# Reshaping a nanobody against a BFN domain

A phenylalanine sits on a strand of our target, a BFN domain-containing protein from Bacillota, offering an aromatic ring to any binder that approaches. The site around it includes other strand residues, a helix that mixes greasy side chains with glutamines, and a charged C-terminal tail.

Target sequence: MLRFNVKAITMDVEGNFSVLLTDENEKKVLPIVIGPLEAQNIAIPLQGIKPPRPLTPDLLKSAIEELGGKPEKVVITDLKDDTYYAEVHIKQGDKLIKLDSRPSDAIALAVRTDMPIYLNVRLAEFTYDMADLKFEDKNE

Starting nanobody: QVQLQESGGGLVQAGGSLRLSCAASGNTDNISYMGWYRQAPGKEREFVAGILIRMLFYADSVKGRFTISRDNAKNTVYLQMNSLKPEDTAVYYCAAWSMGDAAYYWGQGTQVTVSS

A model of the two together, with the target as the first chain:
Amino acid sequence: MLRFNVKAITMDVEGNFSVLLTDENEKKVLPIVIGPLEAQNIAIPLQGIKPPRPLTPDLLKSAIEELGGKPEKVVITDLKDDTYYAEVHIKQGDKLIKLDSRPSDAIALAVRTDMPIYLNVRLAEFTYDMADLKFEDKNE
Amino acid sequence: QVQLQESGGGLVQAGGSLRLSCAASGNTDNISYMGWYRQAPGKEREFVAGILIRMLFYADSVKGRFTISRDNAKNTVYLQMNSLKPEDTAVYYCAAWSMGDAAYYWGQGTQVTVSS
């Protein structure tokens, strides 16, 4: 398992959002294309914004915790037909629960719960060198 | 349902400035993203600048020259365009993503022409 972190949300020249995941040294990057709603759900906790009503990822976090689950980690597991797959690993007592998830939803939960994000080592070949990708600093 | 109305386009000399406005009306309470796109004749539409919540995004070609800003009280986004170049000539479109409708909305566009 390779440890990755959320680096940024970016837009390409066509106006598509992506979430950028980088390794611990910020040398490799995995861009995952996401929709605008998914981008919003990641951006809000990244910017420290508290919405007046819980969003769906906030509700998911609360449901997990109120049912006695402890979020453990996110794993980006596969790429099939240009679609990335993820799992959310949750401990409940002695059980380990592995939920199938879109990466965007798993990442939105991870940012709210401080779960580490891992990339399955077989996906390393789909990463790019950071120097080959352009993204702009945000936060104004 | 959201309606977007652009204004502020026109003809300007190279090196000059323009300020575009995009006013949103209708159900604006759940607009999370507003942005500017442009399309020159014979080219694909391209991203120029955008605001997602409080994150600002700029295309590399306009970074340092263009500034996007938002007036939340007026539901209006602005694009300040400085140091304009002939390659900035295009129709500029405003877009908004409505979380409530789960849909993009587009304005009709405003022409910007930069002469040498």

Residues are numbered sequentially along each chain, not by an antibody scheme. At the start, the binder's CDR2 loop lies against the target's Phe17, the strand from Ile9 to Met11 and the helix around Ala43. CDR1 and CDR3 both reach target Gln40.

Every structure and outcome here is computed, not measured. Each design is compared with the reference, the best design so far, which is initially the starting nanobody.

## Design 1: R54N

Problem: Is R54N, in CDR2, likely to make the binder stickier toward the target?

Solution: No, it is predicted to be less sticky. Arg54 rests against target Ile49 and hydrogen-bonds through its backbone to target Gln47. The shorter asparagine may lack the reach for Ile49, but the variant has no reliable pose to inspect. Arg54 stays.

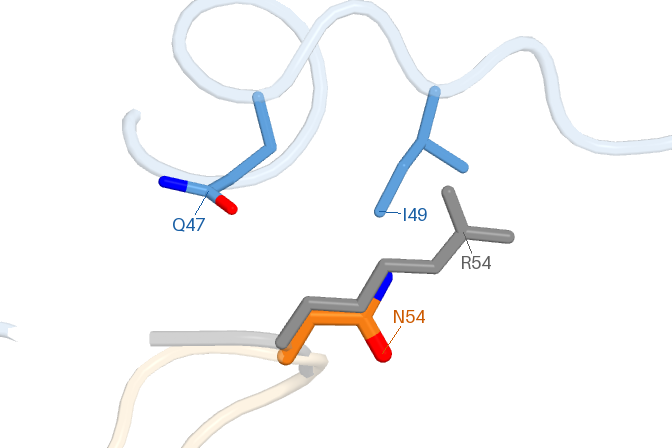
R54N near target Gln47 and Ile49, with the old side chain gray, the new one orange and target residues blue. Here and below, any dashes link polar atoms that lie close in one sampled model; a bond that most other predictions lack is treated as absent in the text.

## Design 2: F57H

Problem: Does F57H, in CDR2, reduce the binder's affinity for the target?

Solution: Yes, predicted affinity decreases. Phe57 covers the target strand from Ile9 to Met11. A more polar ring may suit that largely greasy patch poorly, though the histidine variant cannot be placed with confidence. The reference is unchanged.

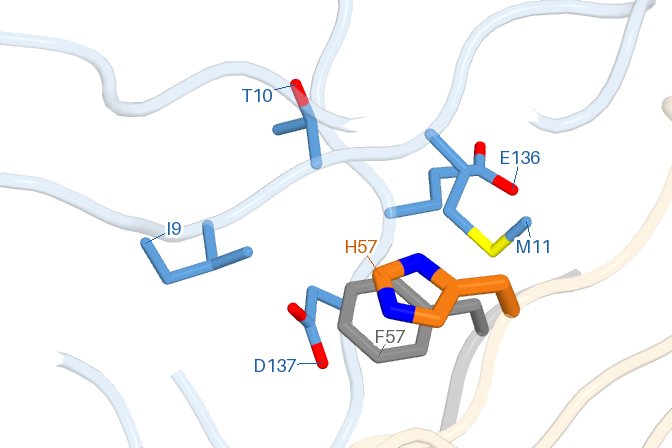
F57H with target Ile9, Thr10, Met11, Glu136 and Asp137.

## Design 3: I53L+M55Q+M99Y

Problem: Is binding worse or better with I53L+M55Q+M99Y, spanning CDR2 and CDR3?

Solution: Better, the prediction says. Leu53 keeps isoleucine's contacts with target Ile44 and Ile49 while trading Gln40 for Ala43. Where Met55 leans on target Ile9, Ala43 and Gln47, Gln55 hydrogen-bonds to the Ile9 backbone and to Asp137. Tyr99 retains methionine's contact with target Gln40 but loses Leu37.

An amide is a natural partner for exposed strand backbone, yet no swap can be credited alone. All three enter the reference.

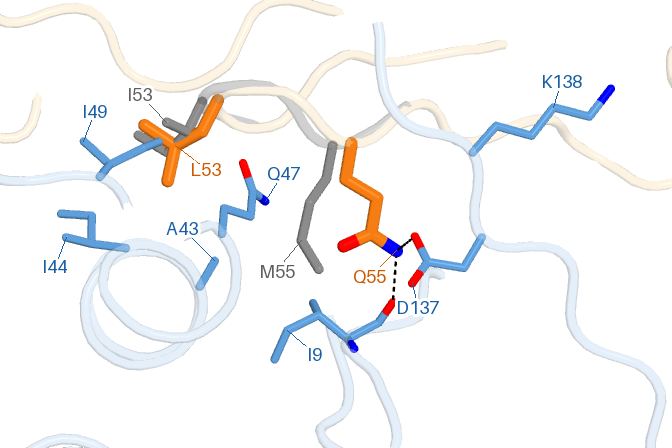
I53L and M55Q among target Ile9, Ala43, Ile44, Gln47, Ile49 and Asp137.

## Design 4: S32N

Problem: Is S32N, in CDR1, predicted to strengthen or weaken binding?

Solution: It is predicted to weaken it greatly. Serine and asparagine both touch and hydrogen-bond to target Gln40. Elsewhere, binder Leu56 loses contact with target Glu140, but that hardly explains so large a drop. Ser32 stays.

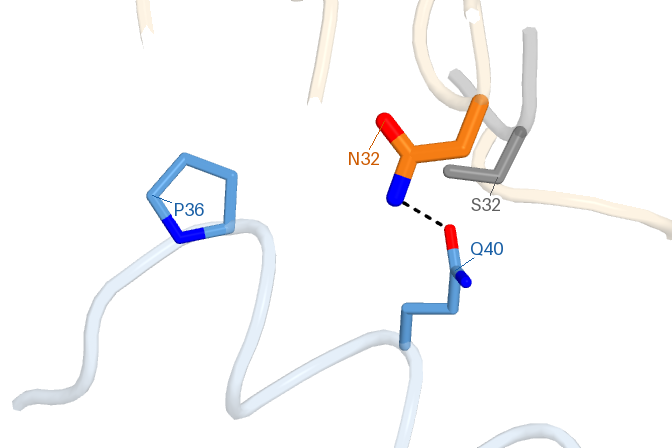
S32N beside target Pro36 and Gln40.

## Design 5: L52G

Problem: Is L52G, in CDR2, likely to make the binder stickier?

Solution: No, it is expected to be far less sticky. Leu52 nestles against target Phe17, Ala39 and Gln40, with a backbone hydrogen bond to Gln47. Glycine probably leaves a cavity and loosens the loop, although no dependable pose emerges. The swap is dropped.

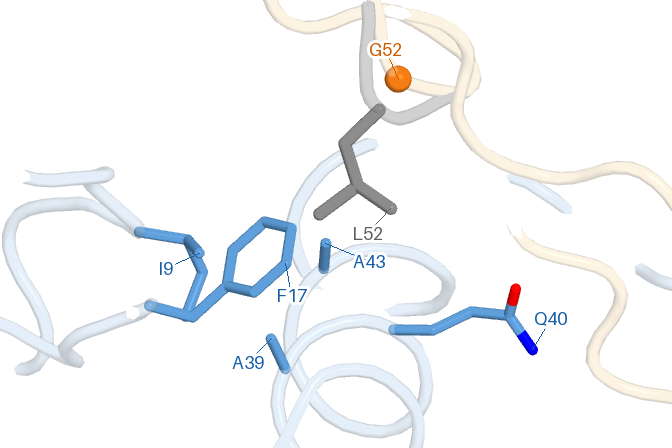
L52G with target Ile9, Phe17, Ala39, Gln40 and Ala43.

## Design 6: L52F

Problem: Does L52F reduce the binder's affinity?

Solution: Yes, computed affinity falls. Phe52 keeps leucine's packing partners and adds target Ile9 and Ala43. However, the backbone hydrogen bond to target Gln47 disappears, and binder Phe57 loses touch with target Phe17. The two binder rings may be competing for room. The reference stands.

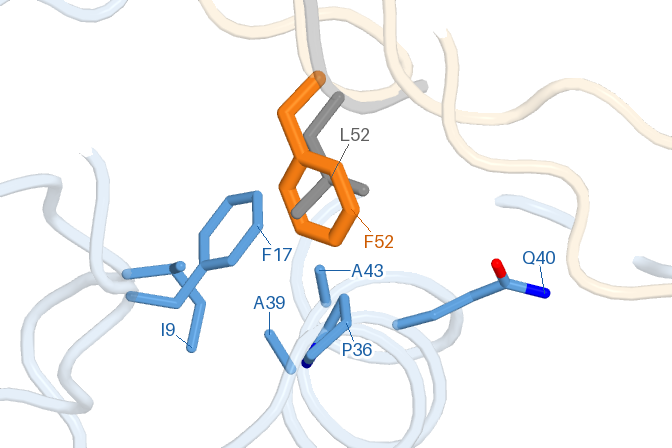
L52F among target Ile9, Phe17, Ala39, Gln40 and Ala43.

## Design 7: R54Y

Problem: Is binding worse or better with R54Y?

Solution: Worse, as modelled. Tyr54 preserves the contact with target Ile49 and the bond from its own backbone to Gln47. It lacks the hydrogen bonds that Arg54 now makes to the backbones of target Gln47 and Glu140, and binder Leu56 also parts from Glu140. A ring seems to replace arginine's packing but not its polar role, so Arg54 stays.

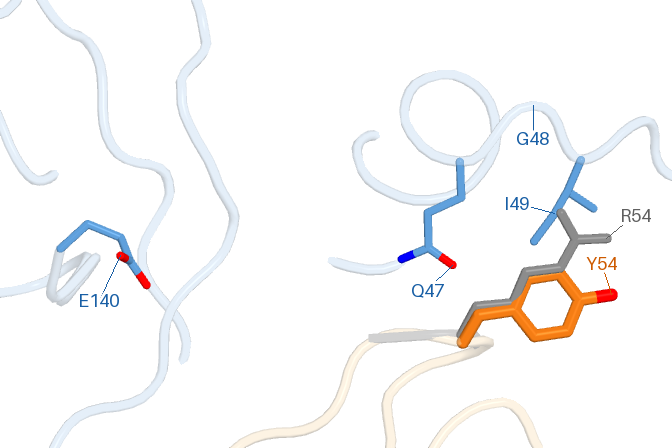
R54Y near target Gln47, Gly48, Ile49 and Glu140.

## Design 8: L52I+L53Q+R54F

Problem: Is the L52I+L53Q+R54F variant predicted to strengthen or weaken binding?

Solution: It is predicted to weaken it sharply, leaving no trustworthy pose. Ile52 moves a side-chain branch at the position facing target Phe17, Gln53 puts an amide where leucine meets target Ile44 and Ile49, and Phe54 removes arginine's side-chain hydrogen-bond donors. Any of these could contribute, and none is kept.

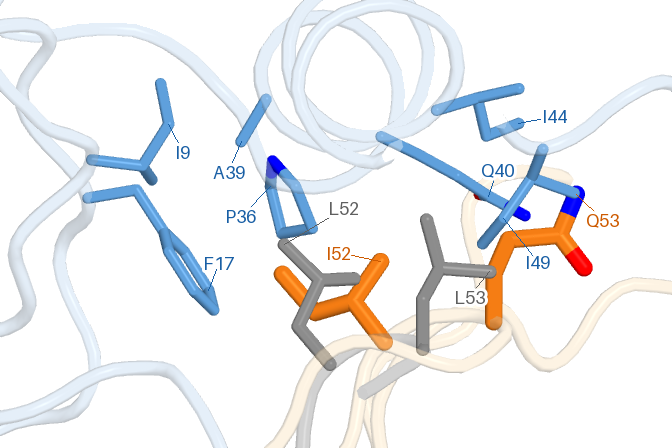
L52I and L53Q with target Phe17, Ala39, Gln40, Ile44 and Ile49.

## Design 9: I51T+L52W+Y99N

Problem: Is I51T+L52W+Y99N, across CDR2 and CDR3, likely to make the binder stickier?

Solution: No, it is predicted to be much less sticky. In the reference, Ile51 only grazes target Glu140, Leu52 sits against target Phe17, and Tyr99 meets target Gln40. Tryptophan may be too bulky at 52, but with three swaps and an uncertain pose, that remains a guess. The reference holds.

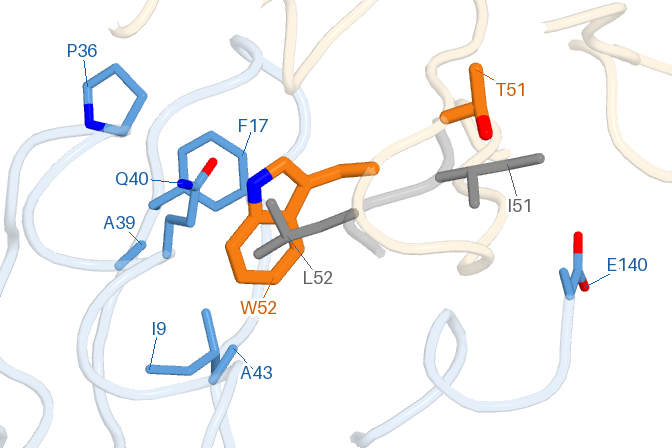
L52W and I51T with target Ile9, Phe17, Gln40, Ala43 and Glu140.

## Design 10: S32T+W97F

Problem: Does S32T+W97F, in CDR1 and CDR3, reduce affinity?

Solution: No, predicted affinity is about steady. Thr32 keeps serine's hydroxyl and the hydrogen bond to target Gln40. Phe97 covers target Pro36 and Leu37 as tryptophan does, and adds Gln40. Binder Tyr99 also gains contact with target Leu37 and a hydrogen bond to Asn41. The extra contacts bring no clear benefit, and neither swap is carried forward.

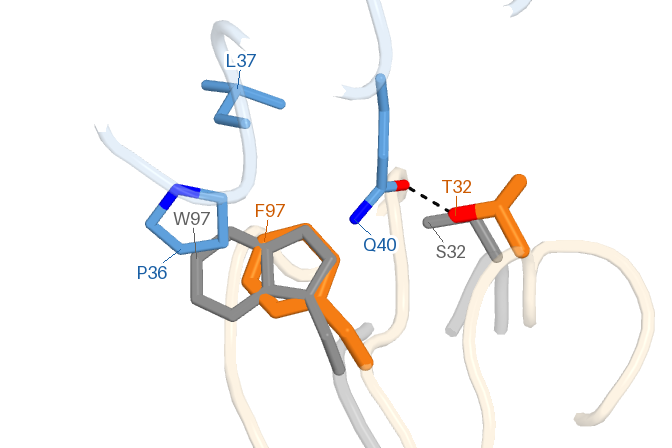
W97F and S32T beside target Pro36, Leu37 and Gln40.

## Design 11: W97Y

Problem: Is binding worse or better with W97Y?

Solution: It is computed to be worse. Both rings lie against target Pro36 and Leu37, so the contacts do not explain the difference. Tyrosine's hydroxyl may be unwelcome beside this nonpolar pair. Trp97 stays.

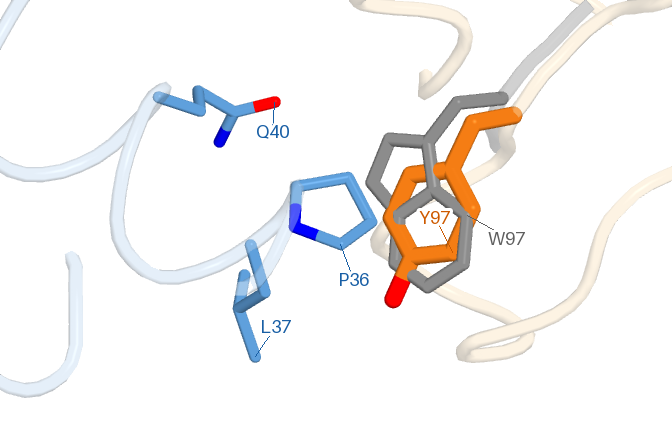
W97Y with target Pro36, Leu37 and Gln40.

## Design 12: L53I+L56M+F57L

Problem: Is L53I+L56M+F57L, all in CDR2, predicted to strengthen or weaken binding?

Solution: It is predicted to weaken it. Ile53 trades target Ala43 for Gln47, while Leu57 keeps target Thr10 and Met11 but loses Ile9 and Phe17. Leu56 lies against target Lys138 and Glu140 and pairs backbones with Lys138, whereas Met56 merely brushes Asn139. A looser hold on the tail is one possible cause. The reference is unchanged.

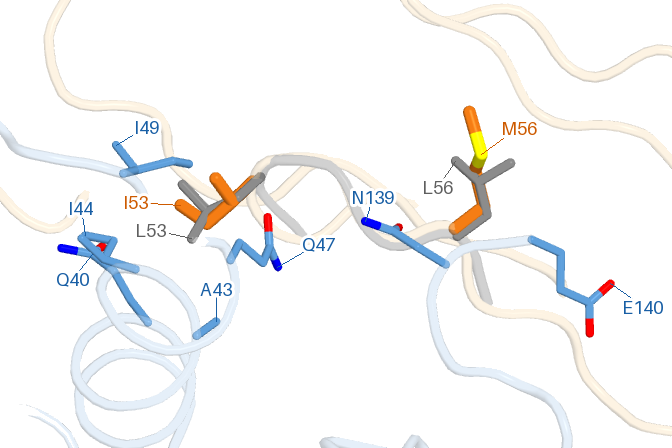
L53I and L56M with target Ala43, Ile44, Gln47, Ile49, Asn139 and Glu140.

## Design 13: F57L

Problem: Is F57L alone likely to make the binder stickier?

Solution: Yes, it is predicted to be stickier. Phe57 presses against target Ile9, Thr10, Met11 and Phe17, while Leu57 only skims that patch. Meanwhile, binder Leu52 gains target Ile9 and loses Gln40, and binder Phe47 loses target Gly15.

Lighter contact does not itself explain a gain, but a smaller, still nonpolar side chain may let the loop settle better. F57L joins the reference, which suggests that design 12 suffers from its other swaps or their combination.

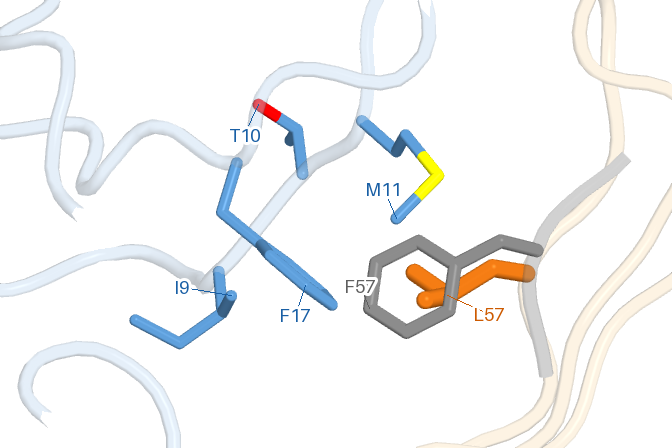
F57L beside target Ile9, Thr10, Met11 and Phe17.

## Design 14: L53V+Q55I

Problem: Does L53V+Q55I, in CDR2, reduce affinity?

Solution: Yes, predicted affinity drops steeply. The shorter Val53 keeps target Ala43 and Ile44 but misses Ile49. Ile55 touches target Ile9, Ala43 and Gln47, yet cannot make glutamine's hydrogen bond to the Ile9 backbone. Binder Leu52 also loses its backbone bond to Gln47. The added greasy contact apparently fails to cover these losses, and both swaps are dropped.

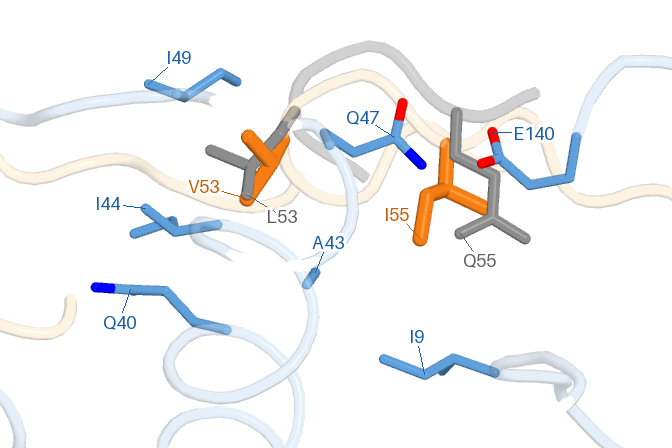
L53V and Q55I among target Ile9, Ala43, Ile44, Gln47 and Ile49.

## Design 15: T28I+L52F

Problem: Is binding worse or better with T28I+L52F, in CDR1 and CDR2?

Solution: Better, by prediction. Neither threonine nor isoleucine at 28 makes lasting contact with the target. Phe52 keeps leucine's contacts with target Ile9, Phe17, Ala39 and Ala43, adds Gln40, and this time preserves the backbone bond to Gln47. Binder Leu56 regains its backbone pairing with target Lys138, while binder Ser32 keeps only its hydrogen bond to Gln40.

The contrast with design 6 suggests that Leu57 leaves room for a ring at 52, although T28I may also contribute. Both swaps enter the reference.

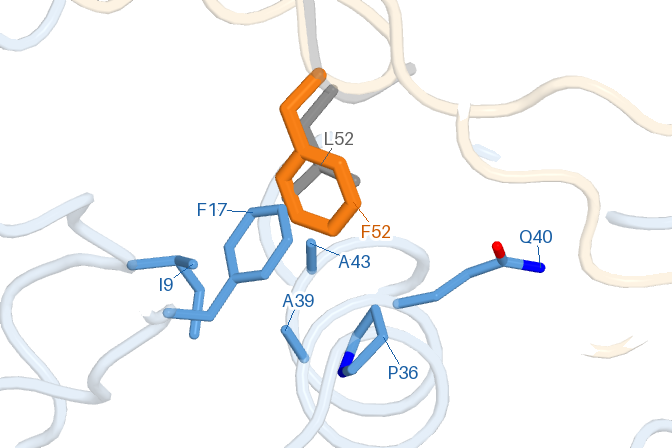
L52F with target Ile9, Phe17, Ala39, Gln40 and Ala43.

## Design 16: R54T

Problem: Is R54T predicted to strengthen or weaken binding?

Solution: It is predicted to weaken it greatly. Thr54 still hydrogen-bonds to target Gln47, but loses arginine's contact with Ile49 and its bonds to the Gln47 and Glu140 backbones. The backbone bonds from binder Phe52 to target Gln47 and from binder Leu56 to target Lys138 also vanish, as does the salt bridge between binder Arg70 and target Glu140. Arg54 appears to organize its neighborhood, and it stays.

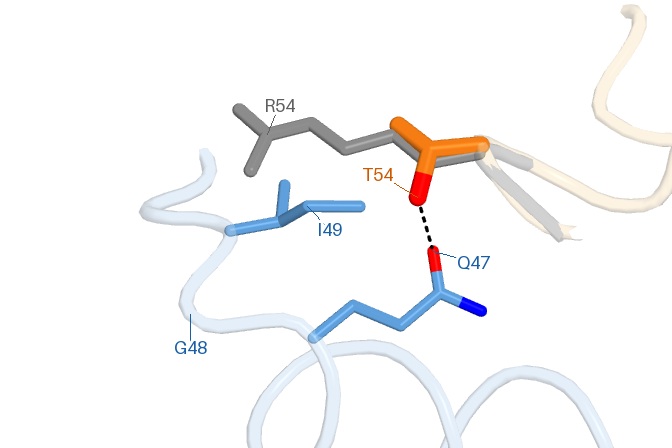
R54T near target Gln47, Gly48 and Ile49.

## Design 17: R54T+W97F

Problem: Is R54T+W97F likely to make the binder stickier?

Solution: No, it is expected to be less sticky. Thr54 brings the same losses as before, while Phe97 adds target Leu37 to tryptophan's contact with Pro36. The drop is smaller than with R54T alone, so that packing may partly compensate. Neither swap is kept.

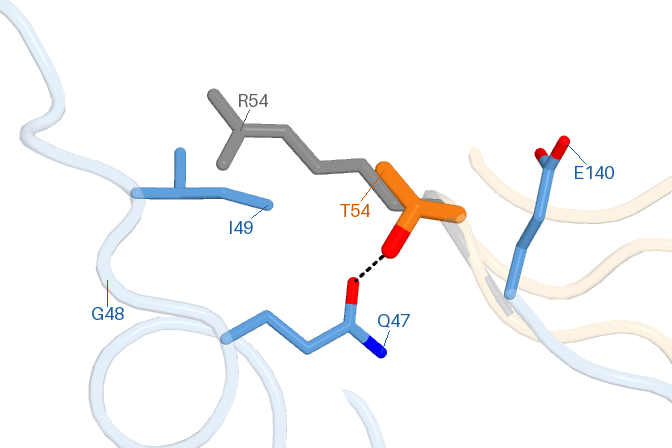
R54T with target Gln47, Gly48, Ile49 and Glu140.

## Design 18: S32T+R54T

Problem: Does S32T+R54T reduce affinity?

Solution: Yes, computed affinity falls a long way. Thr32 keeps the hydrogen bond to target Gln40 and adds packing there. But Thr54 again gives up target Ile49 and Glu140, and binder Arg70 loses its salt bridge. An extra methyl group in CDR1 seems unable to offset that. The reference stands.

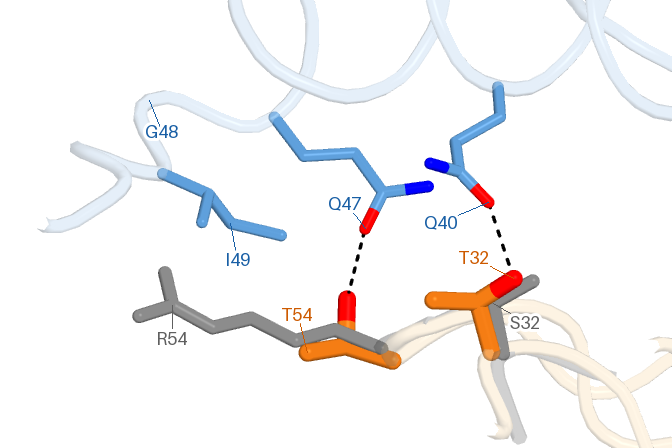
R54T and S32T with target Gln40, Gln47, Gly48 and Ile49.

## The resulting nanobody: T28I+L52F+I53L+M55Q+F57L+M99Y

Design 15 is the best overall. It is predicted to bind far better than the starting nanobody, and its interface is modelled with confidence.

Final sequence: QVQLQESGGGLVQAGGSLRLSCAASGNIDNISYMGWYRQAPGKEREFVAGIFLRQLLYADSVKGRFTISRDNAKNTVYLQMNSLKPEDTAVYYCAAWSYGDAAYYWGQGTQVTVSS

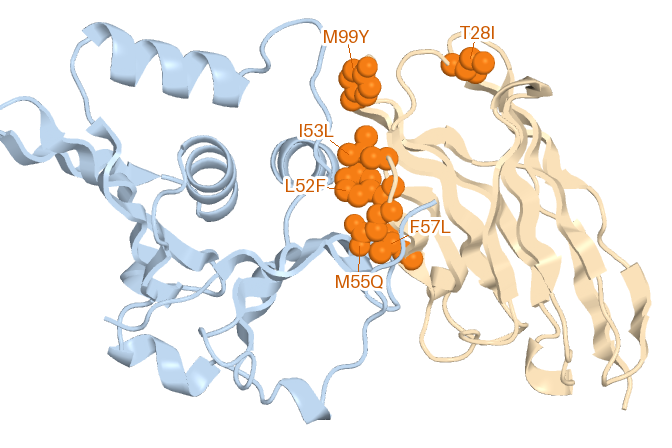
The whole final complex, with the target pale blue, the binder pale orange and side chains that differ from the start as orange spheres.

## What this target wants

The predictions favor an interface carried by CDR2. Binder position 52 needs a sizeable nonpolar side chain against target Phe17, and the best design pairs phenylalanine there with a smaller leucine at 57. Leucine at 53 reaches target Ile44 and Ile49, glutamine at 55 bonds to the target's Ile9 backbone, and leucine at 56 lies along the tail, though these are tested only in combinations. Arginine at 54, linking target Gln47, Ile49 and Glu140, is favored over every replacement tried.

Outside CDR2, the predictions favor a small hydroxyl side chain at binder position 32 for target Gln40, and tryptophan or phenylalanine at 97 over target Pro36. In the binder's framework, Phe47 pairs backbones with target Val13, and Arg70 forms a salt bridge with target Glu140.

They disfavor glycine at 52, asparagine at 32, histidine at 57, tyrosine at 97, and phenylalanines at both 52 and 57. They also caution against chasing extra packing at the cost of CDR2's hydrogen bonds, since more contact does not reliably mean stronger predicted binding.